The target is D-xylose 1-dehydrogenase (NADP(+), D-xylono-1,5-lactone-forming) from Aspergillus.

Target sequence: MSKMVNWGILSTGDNATKFAKDLLIDPSTRGAHDVTHNLVAVASSTSLQKAQDFLSAVNAPPSTAAYGSYESLLADPTVEIVYISTPHSHHYQNARAALLTGKHVLLEKVFTINAAQARILVQLAREKKLFLMEAMWTRFFPLTLYVRQLIKDGAIGTVQRVVSDRNLGRDIETLYGTEHRLVNPALAGGALLDLAIYPLTWIFQILHHDSPPASGTSKSAPHVSGSLVKYAPTGVDETATVIVTFPESKTQGVATASLRVASDPTDPGVRIFGDKGQIQIFGPAARPLSIAVVTYGEGGPEVVERKDFEIPVGHGLFWEADACARYLAKGETESDVMPLDETLLIMDVMDRVREENSLRYPAEVEGH

Starting minibinder: RRRLSRDEVANLTEDELIEAALQVLDEEFGENFDYGYFARQSPEELYRNPVFRRLLRNAVRNNDDWDVLQAVLRRMR

Here is the predicted structure of the unmutated complex.
Amino acid sequence: MSKMVNWGILSTGDNATKFAKDLLIDPSTRGAHDVTHNLVAVASSTSLQKAQDFLSAVNAPPSTAAYGSYESLLADPTVEIVYISTPHSHHYQNARAALLTGKHVLLEKVFTINAAQARILVQLAREKKLFLMEAMWTRFFPLTLYVRQLIKDGAIGTVQRVVSDRNLGRDIETLYGTEHRLVNPALAGGALLDLAIYPLTWIFQILHHDSPPASGTSKSAPHVSGSLVKYAPTGVDETATVIVTFPESKTQGVATASLRVASDPTDPGVRIFGDKGQIQIFGPAARPLSIAVVTYGEGGPEVVERKDFEIPVGHGLFWEADACARYLAKGETESDVMPLDETLLIMDVMDRVREENSLRYPAEVEGH
Amino acid sequence: RRRLSRDEVANLTEDELIEAALQVLDEEFGENFDYGYFARQSPEELYRNPVFRRLLRNAVRNNDDWDVLQAVLRRMR
């Protein structure tokens, strides 16, 4: 039996375009026979014409509604779940409005600007018994699930460290004006929120999510330290380094991210170190493409597995959409793969790093 | 959305062709495209790069009407 899910989309930007295109791909092309996605509505915040142009650009079914305001989409009773990919600065307000109207929400990373906003959304969703998930698509990739199973099966022994790097490698001065979302403080720009979220999700899913609590109750909060390099024209961070220490397991994660530093794609974007070997993950940390498994033996390190993970036609956003449909079919309001408590912990990490480095967005962006 | 025609692509220099391809990949993959790394490579280095080839093939597969990307792929053969 296929679960049919009626989606609304808030925003007509780049992520919304890719998400809509992925929703419109037949799930059977990726072997998913238990879900069906309907794109029933799209809204622009200011322009009906922009929403209409968006539908044409993604070849949406003629029945899909276009709205010139978010309020009109949220009033549409056919919409069950809303994908929100507005700028970071508007995630809290838009997700809150969607939850208040009784809609389930898939909210793009980085979820909110600060942990206080995130806690309000989580509490509201739980009180109203609505589904809420951070759109951390990376966690739903077959590659990611395979890596986590390898670790569970003891392929690299006991995990000790996760190191992850996420960069854009851009000539910031030439390619961006100071108003661009990546550098504009009014839009909550910066490498920490925009990019380091991906290394942090690797750190938390391996060192926190998969690690049992030491006392059998709740896990201790990690110790956090971080350093930011500011982009002088705007004051947001162009480069971030974050260290997360889990004292009970004596493990540590290191996350690096930059608008300016360029990655070498022949180097792994994620490395997971165990006492018997390591897993190297290639491709962007957000959208990984292949792995190598290394074990330590008498003859030294040996690659014992290399595996490519083909992403089916599309971008890979369909995997988190499929997960939403499956959670809704089971009547679940939270994900076991991307739990709201981990969203909150990661927001606390980013709050701490910003506090330590005097990075504060305008009051209207930070407020709640 | 405006794509370059086959005739427009044929009139590009090698450097213009590579820059156009990088812009198409940047549009297709956004933040999941290592623009800075690839933009610093020479054409010969790009032509030999298996990661670049995979990105080109994936982009063409998703949008089978990218004459710029197909022109670069032909030079990699």

All structures and effects on binding here are computed predictions, not measurements.

Q: What does Arg61Leu do to the starting binder, our first baseline?

A: Computed binding goes down sharply. Arg61, in helix 5, forms a salt bridge with target Glu310, hydrogen-bonds to the backbone of Ile311 and Pro312, and rests against Val313. Leucine's side chain cannot make those polar links, a likely cost here, though the variant has no reliable pose.

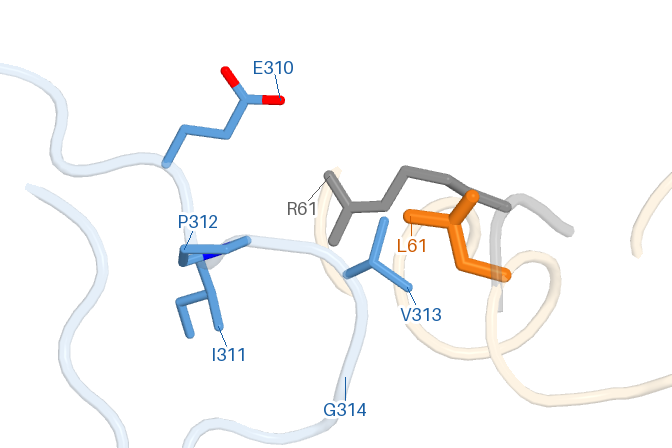
Arg61Leu near target Glu310 to Gly314, with the old side chain gray, the new one orange and target residues blue. Dashes in these pictures mark polar contacts in a single prediction; the text counts only contacts that most of the models share.

Q: How do Asp34Thr and Arg54Lys fare together?

A: They score below the baseline. The binder's loop residue Asp34 only grazes target Ser263 and Pro265, while its Arg54, in helix 5, lies against target Leu289 and hydrogen-bonds to the backbone of Phe309. Lysine may reproduce that poorly, but the pose is uncertain and either mutation could be responsible.

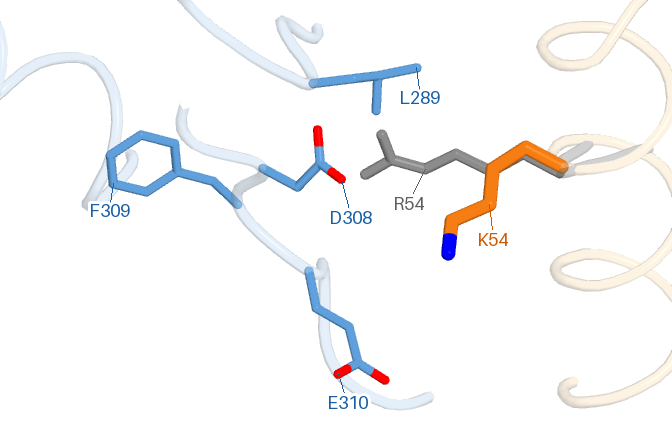
Arg54Lys, laid onto the earlier pose, near target Leu289 and Phe309.

Q: What about Asn32His, in the binder's loop?

A: It is expected to hurt badly. Asn32 hydrogen-bonds to target Arg166 and sits against Arg287. A bulkier ring may not suit that spot, although the variant cannot be placed well enough to tell.

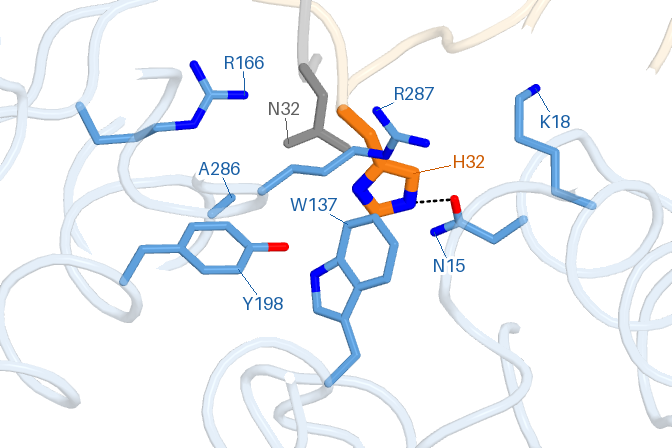
Asn32His near target Trp137, Arg166 and Arg287.

Q: How does Glu28Gln, in helix 2, compare?

A: It is far inferior by the score. Glu28 hydrogen-bonds to target His315 through both backbone and side chain. Glutamine is similar in size but neutral, suggesting that the carboxylate matters, though the new contacts are unresolved.

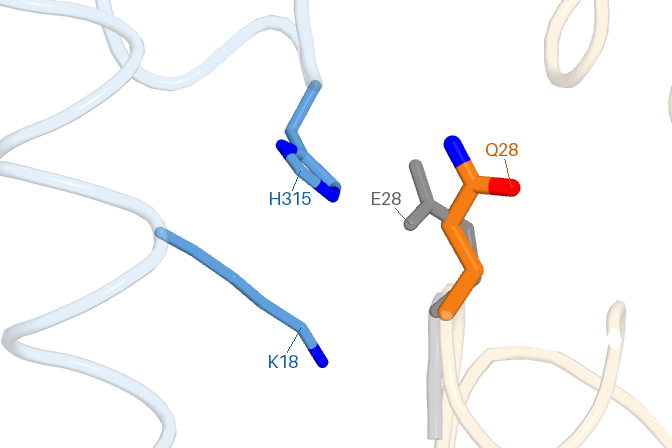
Glu28Gln beside target Lys18 and His315.

Q: What happens with Asn62Met, in helix 5?

A: Computed binding goes down. Asn62 nestles against target Gly314 and hydrogen-bonds to its backbone. No dependable pose emerges for methionine, but its lack of a side-chain donor is a plausible cause.

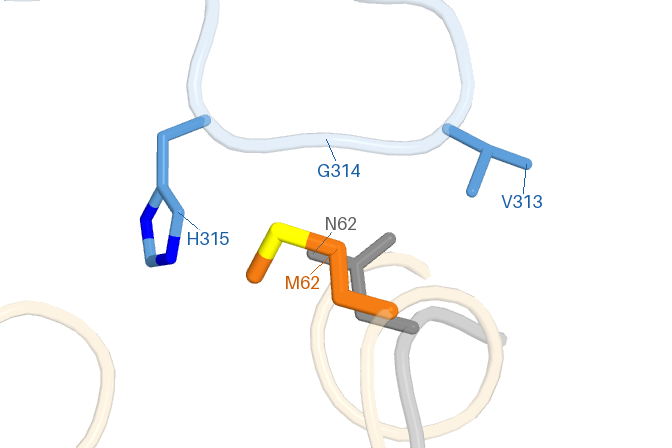
Asn62Met beside target Val313, Gly314 and His315.

Q: And Glu27Ile with Arg54Glu?

A: This design is expected to be a much weaker binder. Glu27, in helix 2, only brushes target Asp14 and Lys18. Glutamate at 54 cannot donate arginine's hydrogen bond to target Phe309, and it would bring negative charge near Asp308 and Glu310. That may explain the drop, but the mutations are not separated and the placement is unreliable.

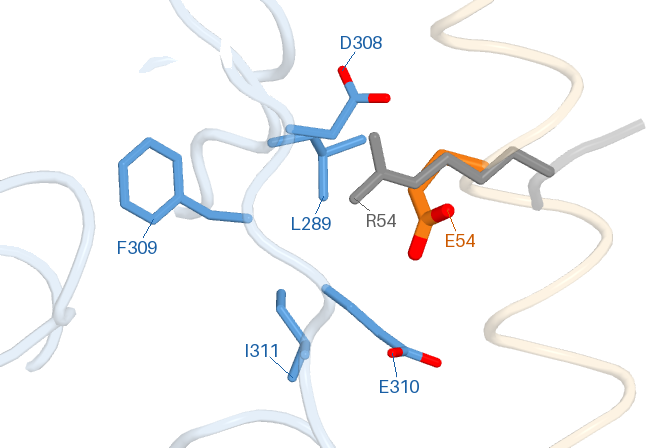
Arg54Glu near target Leu289, Asp308, Phe309 and Glu310.

Q: What does Tyr37Trp do in helix 3?

A: Computed binding goes up sharply, and this becomes the baseline. Tyrosine lies against target Asp264 and Pro265, and tryptophan extends that contact to Ala262 and Ser263. The larger ring probably covers this target loop better.

Nearby, binder Asp34 gains a salt bridge to target Arg166, while binder Asn32 loses its hydrogen bond to it. The binder's Gly36 and Arg40 also gain hydrogen bonds to the target backbone, at Leu168 and Gly169 respectively.

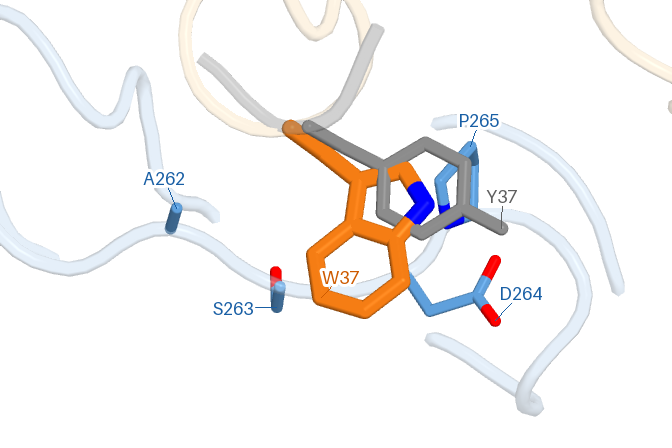
Tyr37Trp beside target Ala262, Ser263, Asp264 and Pro265.

Q: With Trp37 in place, what comes of Asn58Glu plus Arg61Leu?

A: The pair scores above the baseline, and both are carried forward. In helix 5, Glu58 turns a hydrogen bond with target Arg287 into a salt bridge. Leu61 gives up arginine's links to target Glu310 and Ile311 and hardly reaches Val313. Since Arg61Leu alone scores poorly in the starting binder, the new charge pair is the likelier source of the gain, but no design isolates it.

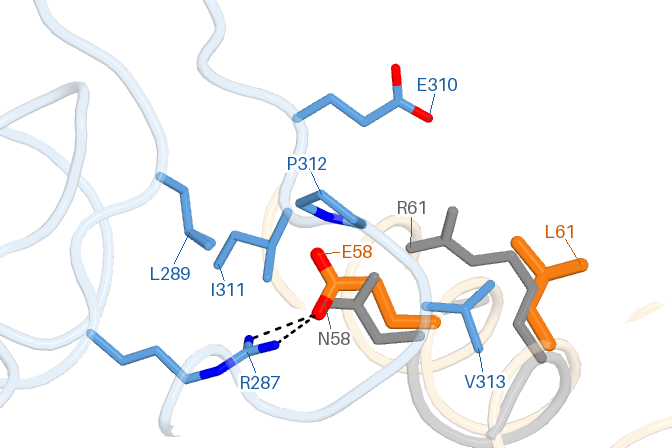
Arg61Leu and Asn58Glu near target Arg287, Glu310 and Val313.

Q: Where does Glu58Trp land?

A: Far below the baseline. Tryptophan settles against target Gly314 and His315 and hydrogen-bonds to the Gly314 backbone, but the salt bridge to Arg287 is gone. Complementary charge seems worth more here than a large ring.

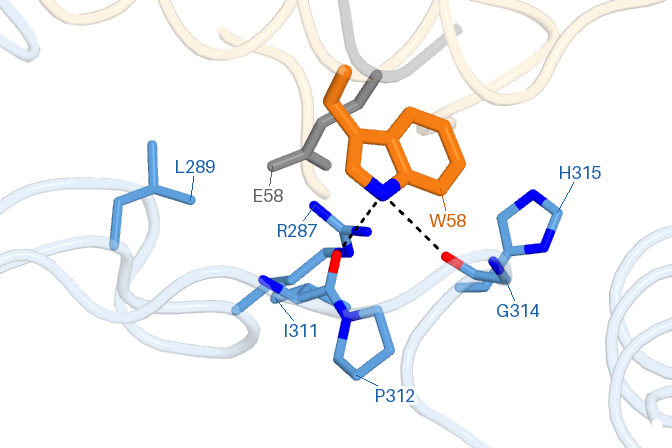
Glu58Trp with target Arg287, Gly314 and His315.

Q: What is the effect of the loop mutations Glu31Asp, Asp34Arg and Asn49His?

A: Together they are expected to hurt greatly. In the baseline, Glu31 forms salt bridges with target Lys109 and Arg181, Asp34 pairs with target Arg166, and Asn49 skims target Asp264 to Thr266. A shorter acid at 31 may fall out of reach, and arginine at 34 may repel Arg166. Without a trustworthy pose, both remain guesses.

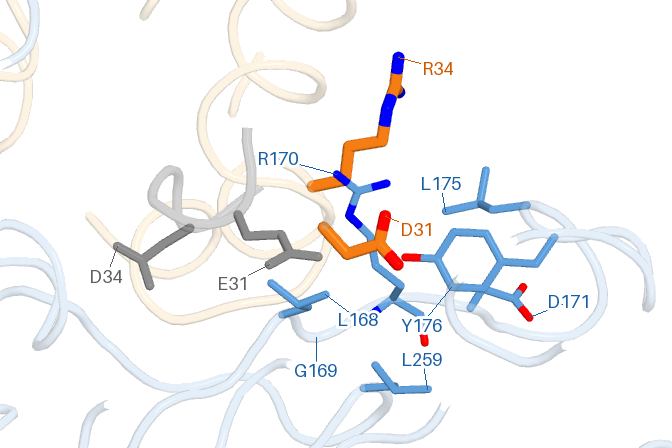
Glu31Asp and Asp34Arg, laid onto the earlier pose, near target Leu168, Gly169 and Arg170.

Q: What if Asn49His comes with Asp34Tyr?

A: Computed binding is essentially unchanged, so the baseline stays. Tyr34 trades the salt bridge with target Arg166 for contact with Gly283 and Pro284, including a hydrogen bond to the Gly283 backbone. His49 adds a hydrogen bond to target Asp264, and binder Glu31 swaps target Lys109 for Arg166. The gains and losses may simply cancel.

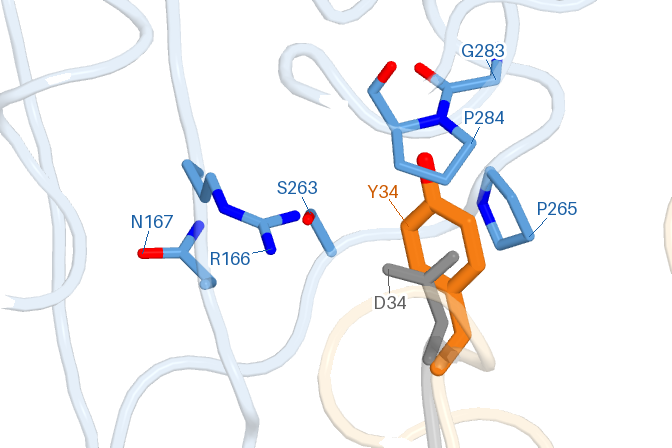
Asp34Tyr near target Arg166, Pro265, Gly283 and Pro284.

Q: How does a design with Glu27Asp, Glu31Arg and Val51Trp do?

A: By the score, it is far inferior. Asp27 keeps a backbone hydrogen bond to target Lys18, and Trp51, in helix 5, extends valine's contact with target Pro265 and Thr266 to Phe282 and Leu289. Arg31 pairs with target Asp194 but puts positive charge beside Lys109 and Arg181, glutamate's former partners. That repulsion is a reasonable suspect, though binder Asp34 also loses its salt bridge and the other mutations may contribute.

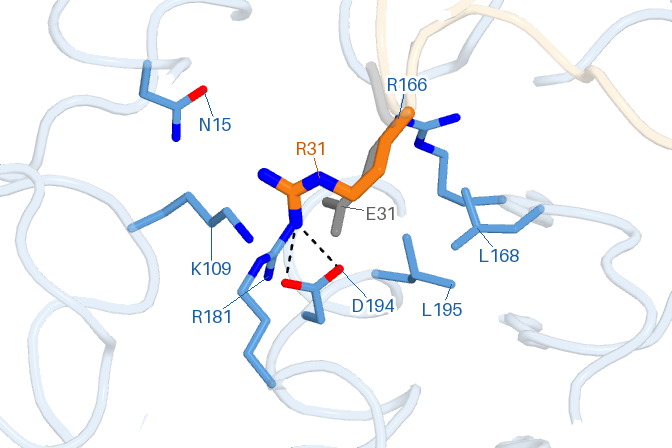
Glu31Arg among target Lys109, Arg181 and Asp194.

Q: What about combining Asp34Tyr, Leu61Arg and Asp64Pro?

A: This design is expected to be a stronger binder and becomes the baseline. Tyr34 again leaves target Arg166 to lie against Pro265, Gly283 and Pro284. Arg61 recovers the salt bridge to target Glu310 and the hydrogen bonds to the Ile311 and Pro312 backbone. Binder loop position 64 makes no lasting contact before or after. Given the neutral earlier design containing Tyr34, arginine's return is the most plausible cause, though it is not tested alone.

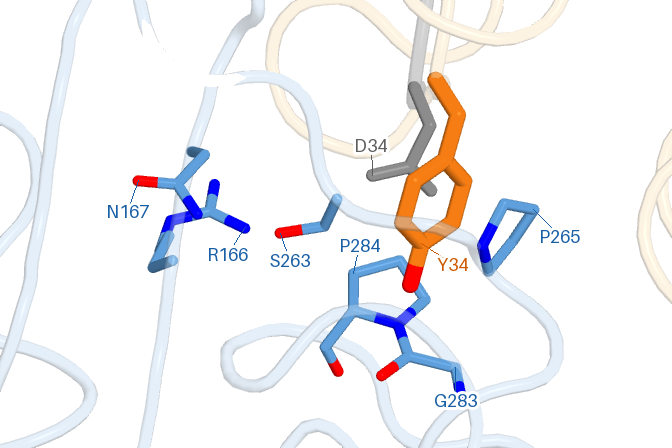
Asp34Tyr with target Ser263, Pro265, Gly283 and Pro284.

Q: What follows from Glu31Lys and Arg61Tyr?

A: Computed binding goes down steeply. Lys31 loses the salt bridge to target Arg181 and makes only glancing contact with Arg166 to Leu168. Tyr61 still leans on target Val313 but has none of arginine's polar links. Either lost charge pair could account for the fall.

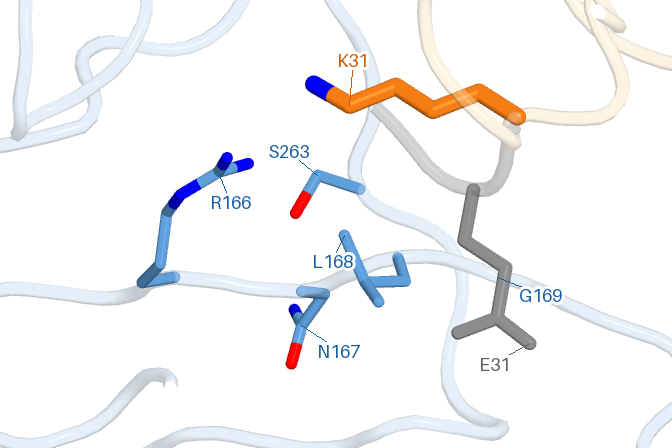
Glu31Lys, with the old binder laid onto the new pose, near target Arg166, Asn167 and Leu168.

The best design of the series scores far above the start and has a confidently predicted interface. It carries Asp34Tyr, Tyr37Trp, Asn58Glu and Asp64Pro.

Its sequence: RRRLSRDEVANLTEDELIEAALQVLDEEFGENFYYGWFARQSPEELYRNPVFRRLLREAVRNNPDWDVLQAVLRRMR

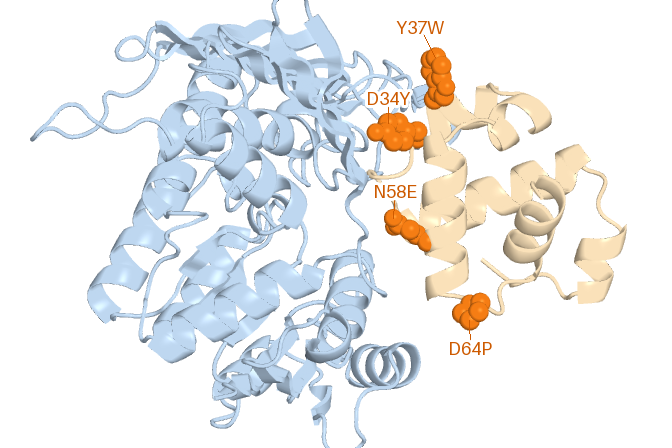
The final complex, with the target pale blue, the binder pale orange and side chains that differ from the start as orange spheres.

For this target, the predictions favor matched charges: binder Glu31 facing target Arg181, Glu58 facing target Arg287, and Arg61 reaching target Glu310 and the backbone beside it. They also favor a broad aromatic side chain at binder position 37, with tryptophan covering target Ser263 to Pro265. Position 34 appears to accept aspartate or tyrosine, and Pro64 has no demonstrated role.

The predictions also favor keeping the binder's hydrogen-bonding residues: Glu28 for target His315, Asn32 for target Arg166, Asn62 for target Gly314 and, less certainly, Arg54 for target Phe309. They argue against replacing the polar side chains at 58 or 62 with large hydrophobic ones and, on evidence from combined mutations only, against positive charge at 31 or 34 and negative charge at 54.